Client: Which surface does this binder cover? The target is a sporulation protein of the YlmC/YmxH family from Clostridia, and the design is a 75-residue minibinder.

Target sequence: MYKSSDLREKDVINISDGKRLGKVCDLEVDIKTGKVDAIVVPAPFSVGNIFSKEKDYVIPWDKIKKIGEDVILVEI

Starting binder: NSNELYLVVAIVTNMGIPFEIYFWATEKELEDILKSLKEDKPVKLRVSLDKEPGEESVKADPEGIENFLKELRNQ

The two are predicted to dock like this:
Amino acid sequence: MYKSSDLREKDVINISDGKRLGKVCDLEVDIKTGKVDAIVVPAPFSVGNIFSKEKDYVIPWDKIKKIGEDVILVEI
Amino acid sequence: NSNELYLVVAIVTNMGIPFEIYFWATEKELEDILKSLKEDKPVKLRVSLDKEPGEESVKADPEGIENFLKELRNQ
């Protein structure tokens, strides 16, 4: 059984372009089904003022191709 | 006590991979979750991936929540 903290330590990589998106900060879950609907990866570091606001990556679980020891591969 | 937060644990499973998640809930939120589960309605949450809490947690299933609420109200 994985612990939720184990997911936080893994790098999320988009296999479509090879880009490292960051690490998982949140999950979207449904307690009724016992399923994770999406992983949430925070926007990259940026100047935190009003000129540029990046949104978190909300990546549906079905876009996850592999959960490895050090990485999570997604295709978005 | 209605504003007190309780630690809740749920097990979620995707592609045969189970893992534990944790979230904080008030007594009222636990009641609402229990009602939704008994009515077979979705319970959709966004949960933060924090450090694992200790062993003292409420299991997020109908029996776990119902038993906890009964014990809480019998104090």

Consultant: It covers the target's N-terminal segment, an exposed strand edge and the neighboring hydrophobic side chains, combining backbone hydrogen bonds with side-chain packing. All structures and binding effects here are computed predictions, and none is measured. Each round ranks a variant against the reference, meaning the best design so far, and every swap is in the binder.

Client: Round 1 combines M15Y and R46Y. Binder M15 rests on target W61, while R46 lies against target D26, E28 and V40 and forms a salt bridge with E28. What happens?

Consultant: The pair is predicted to impair binding severely, and no reliable pose emerges. Removing a positive charge from an acidic patch is a plausible cost, but either tyrosine could be responsible. The starting design remains the reference.

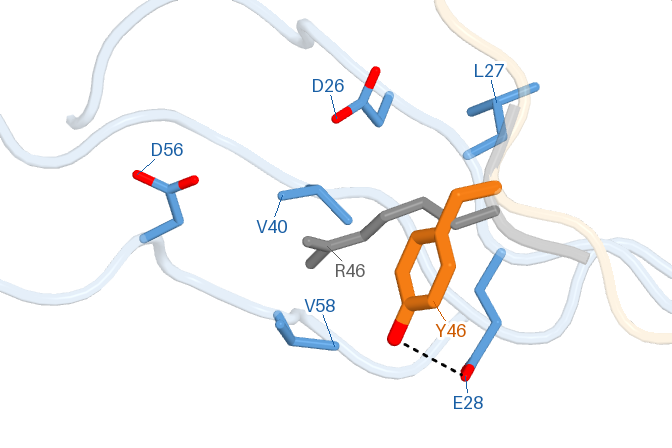
R46Y near target D26, E28 and V40, with the old side chain in gray, the new one in orange and target residues in blue. These views use one predicted model apiece and draw its polar contacts as dashes; the text counts only contacts that most of the models share.

Client: Round 2 is I17M, in the binder's second strand, where isoleucine touches target Y2.

Consultant: Predicted affinity is about the same, so the swap is not kept. Methionine holds on to target Y2 and also reaches I67. An additional contact does not necessarily bring a gain.

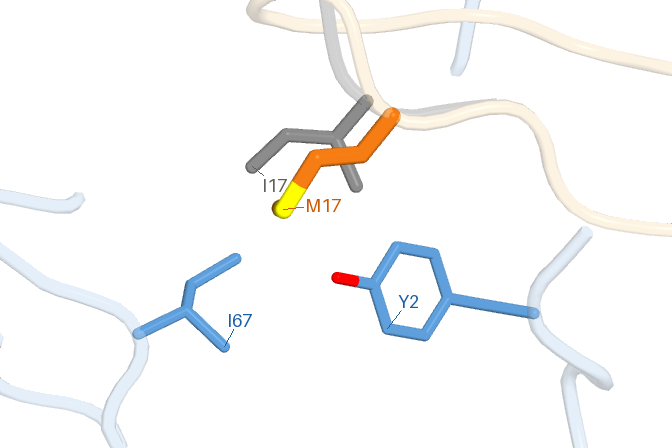
I17M beside target Y2 and I67.

Client: Round 3 puts L45M and V47N in the third strand. Binder L45 pairs its backbone with target V29 and leans on I31. Binder V47 pairs with target L27 and packs against L27 and V29.

Consultant: This variant is predicted to bind much more weakly and cannot be placed with confidence. Asparagine probably suits those nonpolar neighbors poorly, and it favors strands less than valine does, although the methionine may contribute too.

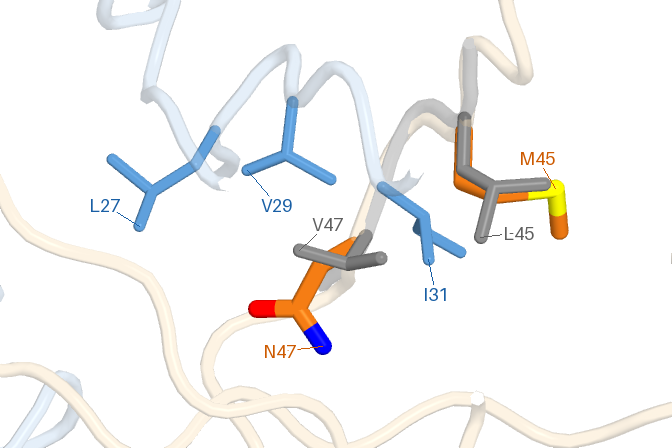
L45M and V47N with target L27, V29 and I31.

Client: What about K41E with L45F in round 4? Binder K41, in a loop, only grazes target K32, and L45 sits against target I31.

Consultant: Predicted affinity decreases sharply, with no dependable pose. A glutamate near a target lysine sounds reasonable, but a rigid aromatic ring may crowd the paired strands. The two effects cannot be separated here.

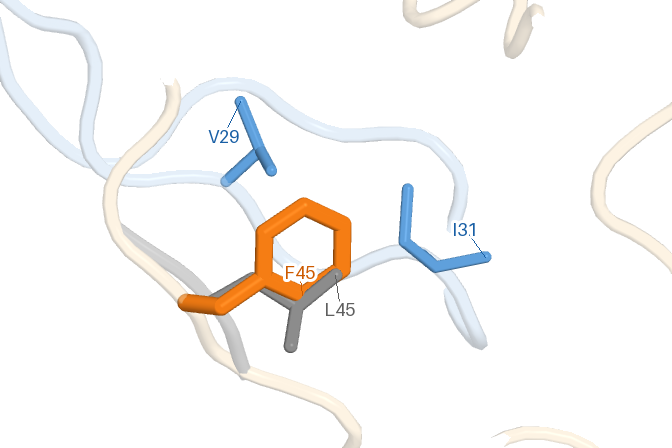
L45F next to target V29 and I31.

Client: Round 5 is D40G. That binder loop aspartate makes only slight contact with target K32.

Consultant: Predicted binding is essentially unchanged. The glycine backbone forms a hydrogen bond with target K32, perhaps too exposed to water to be worth much. The reference stays as it is.

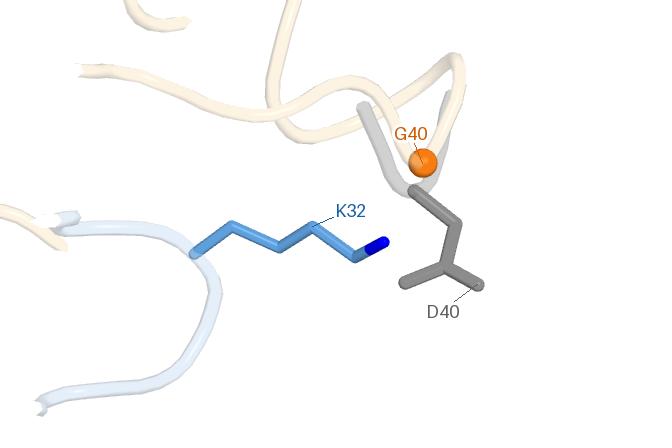
D40G beside target K32.

Client: Round 6 pairs T13W with K41Y. Binder T13, in the first strand, makes backbone hydrogen bonds with target G34 and K35, and K41 brushes target K32.

Consultant: Together they are predicted to impair binding greatly, and the binder's placement becomes uncertain. Tryptophan may be too bulky where the backbones approach so closely, though the tyrosine cannot be cleared of blame.

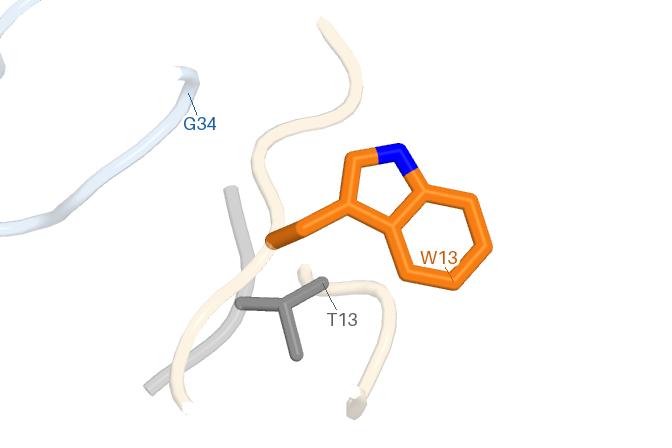
T13W near target G34.

Client: In round 7 the swap is P18K. The proline lies against target M1 and shares a backbone hydrogen bond with target Y2.

Consultant: The variant is predicted to bind about as tightly as the reference and is not carried forward. Lysine preserves both interactions, which suggests that they do not depend on the proline ring.

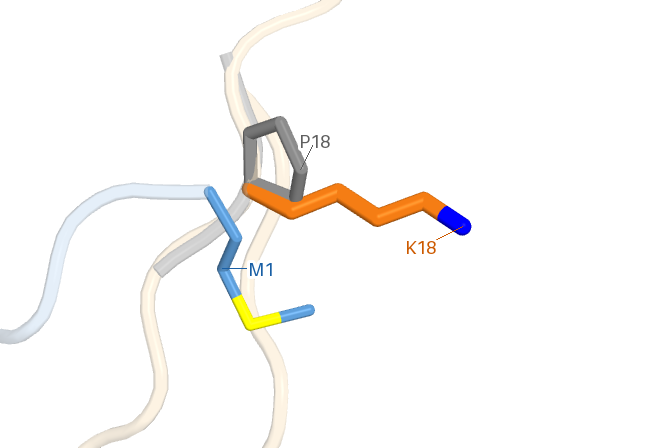
P18K alongside target M1.

Client: Round 8 tries V47I, where the valine meets target L27 and V29. Does an extra carbon matter?

Consultant: Predicted affinity hardly moves, and valine stays. Isoleucine retains the backbone bond to target L27 and the packing against V29, but stops packing against L27. Binder V12 also loses target K35, and binder L37 loses target I31. Another branched, nonpolar strand residue seems to be tolerated.

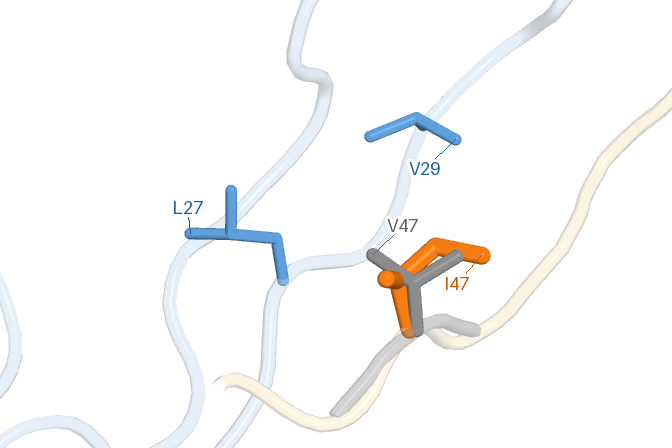
V47I with target L27 and V29.

Client: Round 9 combines D40F and L45F. Binder D40 skims target K32, while L45 bonds to the backbone of target V29 and touches I31.

Consultant: Binding is predicted to be far weaker, without a trustworthy pose. This round and round 4 share L45F and a large loss, which casts suspicion on the ring at position 45, although neither tests it alone.

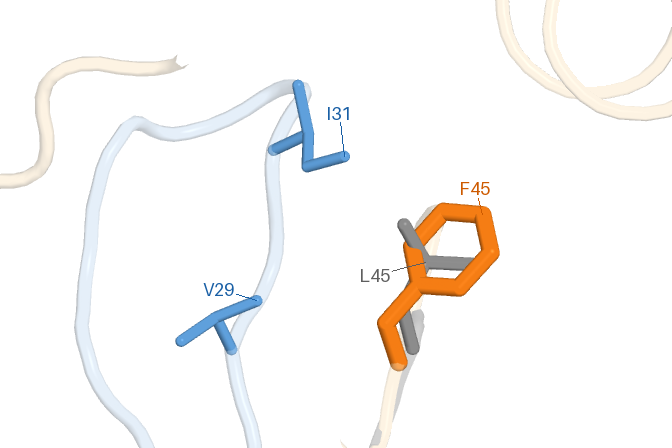
L45F shown with target V29 and I31.

Client: Round 10 is N14L, in the first strand. The asparagine contacts target K35, V36 and W61, and hydrogen-bonds to the backbone of V36.

Consultant: This swap is predicted to improve binding, and the variant becomes the reference. Leucine settles against target V36, I64 and I67. Nearby, binder T13 gains a backbone bond to target V36, binder M15 reaches target I64, and binder I17 reaches target I67. An aliphatic side chain likely matches this hydrophobic patch well enough to outweigh the lost asparagine hydrogen bond.

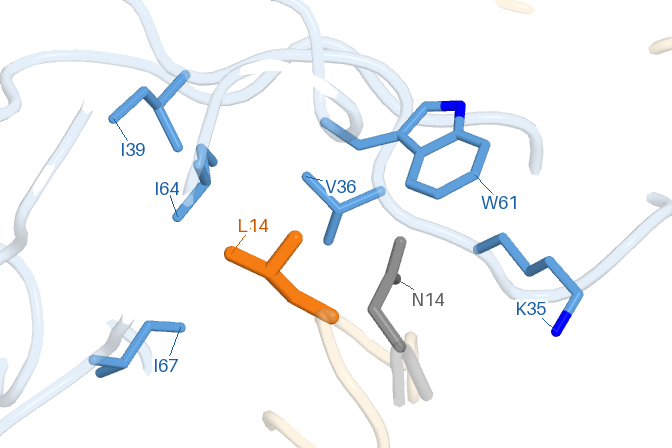
N14L among target K35, V36, W61, I64 and I67.

Client: Round 11 applies L14R and R46M to that reference. Binder L14 sits on target V36, I64 and I67, and R46 has its salt bridge to target E28.

Consultant: Predicted affinity decreases steeply. Arginine at 14 lies on target W61, close to the like charge of target K35, and binder M15 and I17 lose their hold on the isoleucine patch. Methionine at 46 still touches target D26, E28 and V40 but cannot form the salt bridge. Both swaps plausibly worsen the charge match.

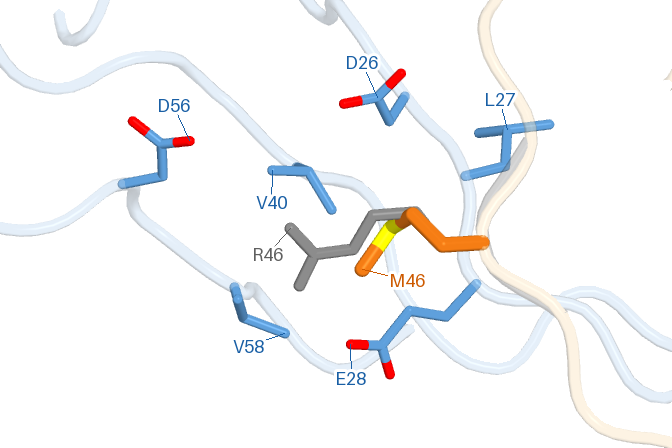
R46M near target D26, E28 and V40.

Client: Round 12 brings F19D and S48N. Binder F19 packs against target Y2 and L7, while S48 is only marginally in touch with target C25 and D26.

Consultant: The variant is predicted to bind more weakly. Aspartate contacts target K3 and hydrogen-bonds to S4, and asparagine bonds to target D26. Binder L14 shifts from target I64 toward S4 and W61, and binder T13 loses its bond to target V36. The added polar contacts apparently fail to repay the lost aromatic packing.

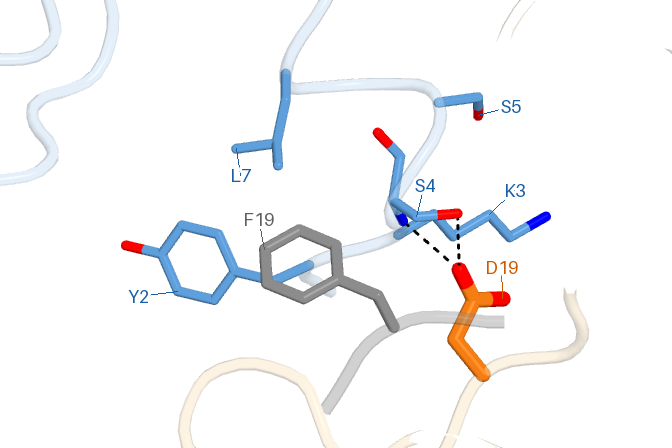
F19D with target Y2, K3, S4 and L7.

Client: How do I17Y and A60F fare in round 13? Binder I17 touches target Y2 and I67, and A60, in a loop, just reaches target I31.

Consultant: They are predicted to impair binding. Phenylalanine now packs against target I31, while tyrosine keeps target Y2 but gives up I67. The ring at 17 may fit that space less well than an aliphatic chain, though either swap could carry the cost.

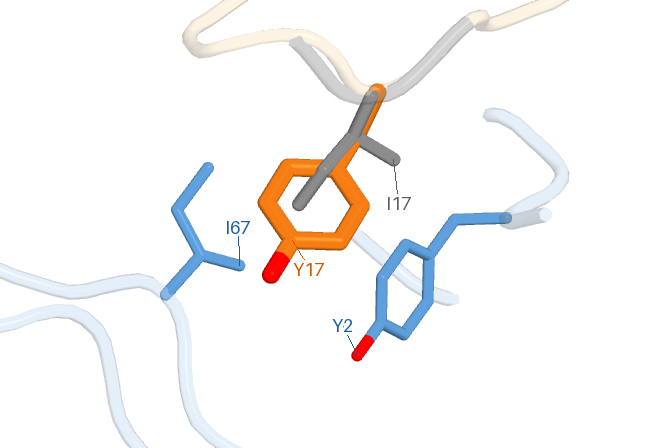
I17Y beside target Y2 and I67.

Client: Round 14 is E52D, at a binder loop position with no persistent target contact.

Consultant: There is no appreciable change in predicted binding, so glutamate stays. Aspartate finds no lasting partner either, and shortening the side chain while keeping its charge probably matters little here.

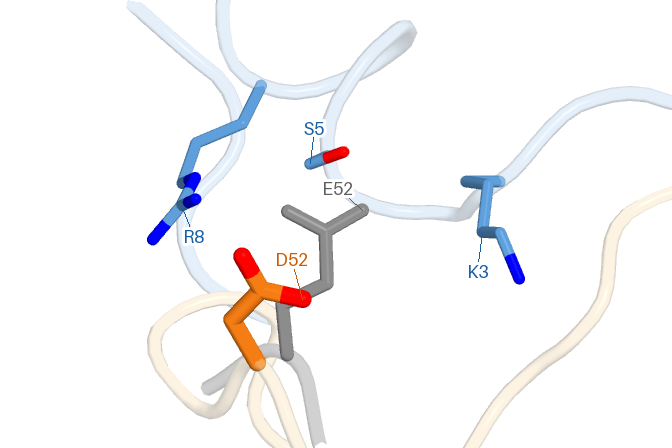
E52D with target K3, S5 and R8.

Client: Round 15 combines I17M with K51V. Binder I17 lies against target Y2 and I67, and K51 has a glancing contact with target R8.

Consultant: Predicted affinity increases, and both swaps join N14L in the reference. Methionine keeps target Y2 and I67, and valine has no stable contact. Binder P18 gains packing on target Y2 and binder D50 gains a salt bridge to target R8, while packing on target K35 and D26 thins. Removing the lysine may ease repulsion near target R8. I17M alone is neutral in round 2, but that design lacks L14, so neither swap can take sole credit.

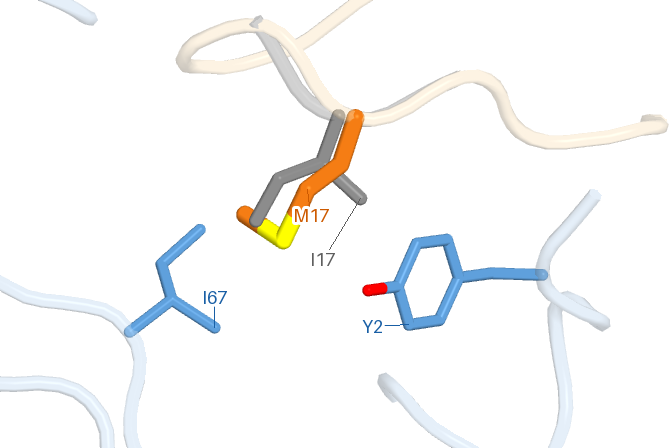
I17M shown with target Y2 and I67.

Client: Round 16 is E20V. This second-strand glutamate rests on target M1 and pairs its backbone with target Y2.

Consultant: The single swap is predicted to impair binding drastically, leaving no credible pose. Valine usually suits strands and could make the same backbone bond, so the contacts do not explain the loss.

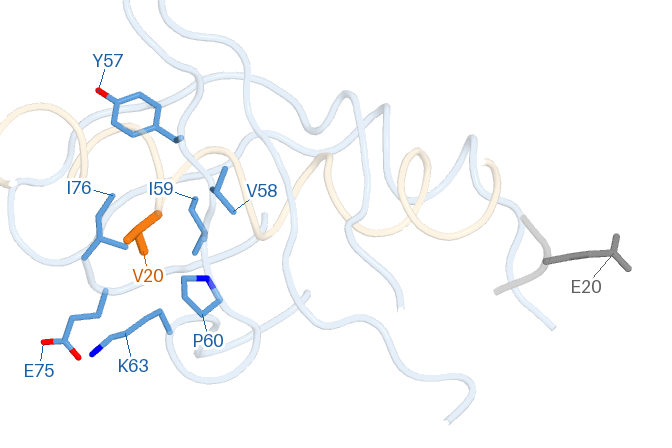
E20V, with the variant laid onto the earlier design's pose and target Y57, V58, I59, P60 and K63 drawn.

Client: Round 17 joins I11L and P18V. Binder I11 touches target M1, and P18 contacts target M1 and Y2.

Consultant: This variant is predicted to bind far more weakly, and its position on the target is unresolved. Since lysine is tolerated at 18 in round 7, a strict need for proline is unlikely. Altered branching at either site might disturb the fit around the target's N-terminus.

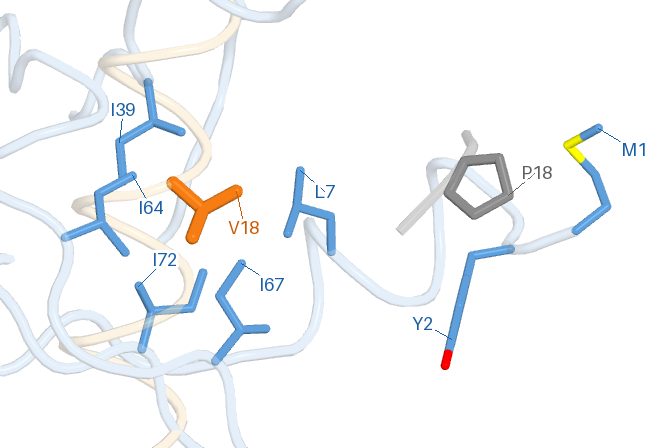
P18V, with the variant laid onto the earlier design's pose, near target M1, Y2, L7 and I67.

Client: Round 18 has L14Y and L49D. Binder L14 occupies the patch of target V36, I64 and I67. Binder L49 nestles among target S4, R8, V24, C25 and L27, with backbone bonds to R8 and C25.

Consultant: Predicted affinity decreases greatly. Aspartate retains only a faint contact with target R8. Tyrosine meets target L7, W61 and I67, leaving V36 and I64, and binder T13 loses its bond to target V36. Binder R46 gains a salt bridge to target D26, but that probably cannot offset giving up both leucines' packing.

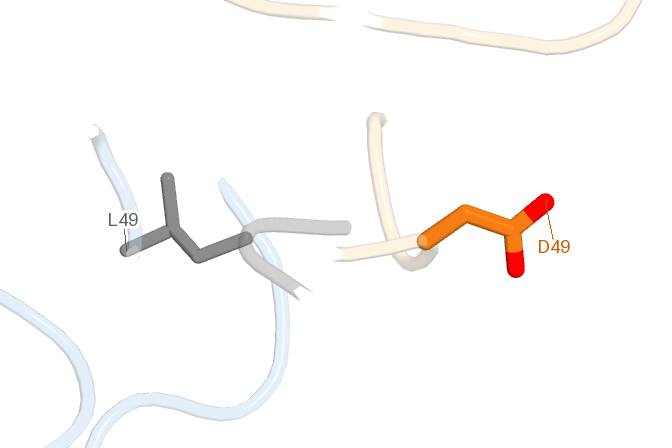
L49D, with the old binder laid onto the new pose and no target residue close enough to be drawn.

Client: Round 19 tries V47I on the current reference, where valine still contacts target L27 and V29.

Consultant: Predicted binding stays about level, and the swap is not kept. As in round 8, isoleucine keeps its backbone bond to target L27 but packs only on V29. Binder L49 picks up target D26 while binder R46 loses packing on target E28, perhaps an even trade.

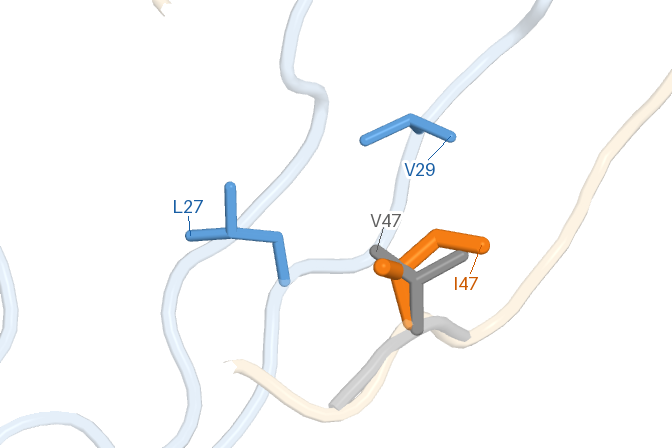
V47I next to target L27 and V29.

Client: Which design ranks highest overall?

Consultant: The round 15 variant, carrying N14L, I17M and K51V. It is predicted to bind much more tightly than the start, and its interface is modelled with confidence.

Final binder: NSNELYLVVAIVTLMGMPFEIYFWATEKELEDILKSLKEDKPVKLRVSLDVEPGEESVKADPEGIENFLKELRNQ

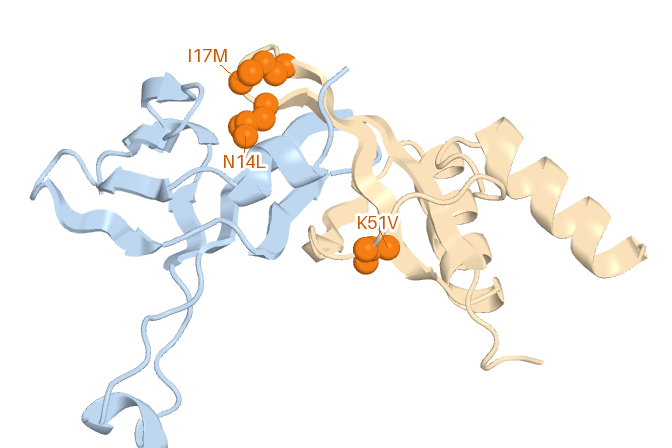
The whole final complex, with the target in pale blue, the binder in pale orange and side chains that differ from the start as orange spheres.

Client: So what does this target want from a binder?

Consultant: The predictions favor backbone pairing supported by well-fitted hydrophobic side chains. Binder V43, L45, V47 and L49 run along the target strand from I31 to C25, binder T13 pairs with target G34 and V36, and binder P18 and E20 pair with target Y2.

The clearest side-chain preference is leucine at binder position 14, against target V36, I64 and I67. The favored binder also has methionine at 17, phenylalanine at 19, leucines at 45 and 49, and valine or isoleucine at 47. Its charges complement the target's: binder K44 meets target D30 and D37, binder R46 meets target E28, and binder D50, beside an uncharged position 51, meets target R8.

The predictions argue against valine in place of binder E20. Less certainly, because the evidence comes from paired swaps, they disfavor aromatic rings at binder positions 13, 14, 17 and 45, charged or polar replacements at 14, 19, 47 and 49, and removal of the positive charge at 46.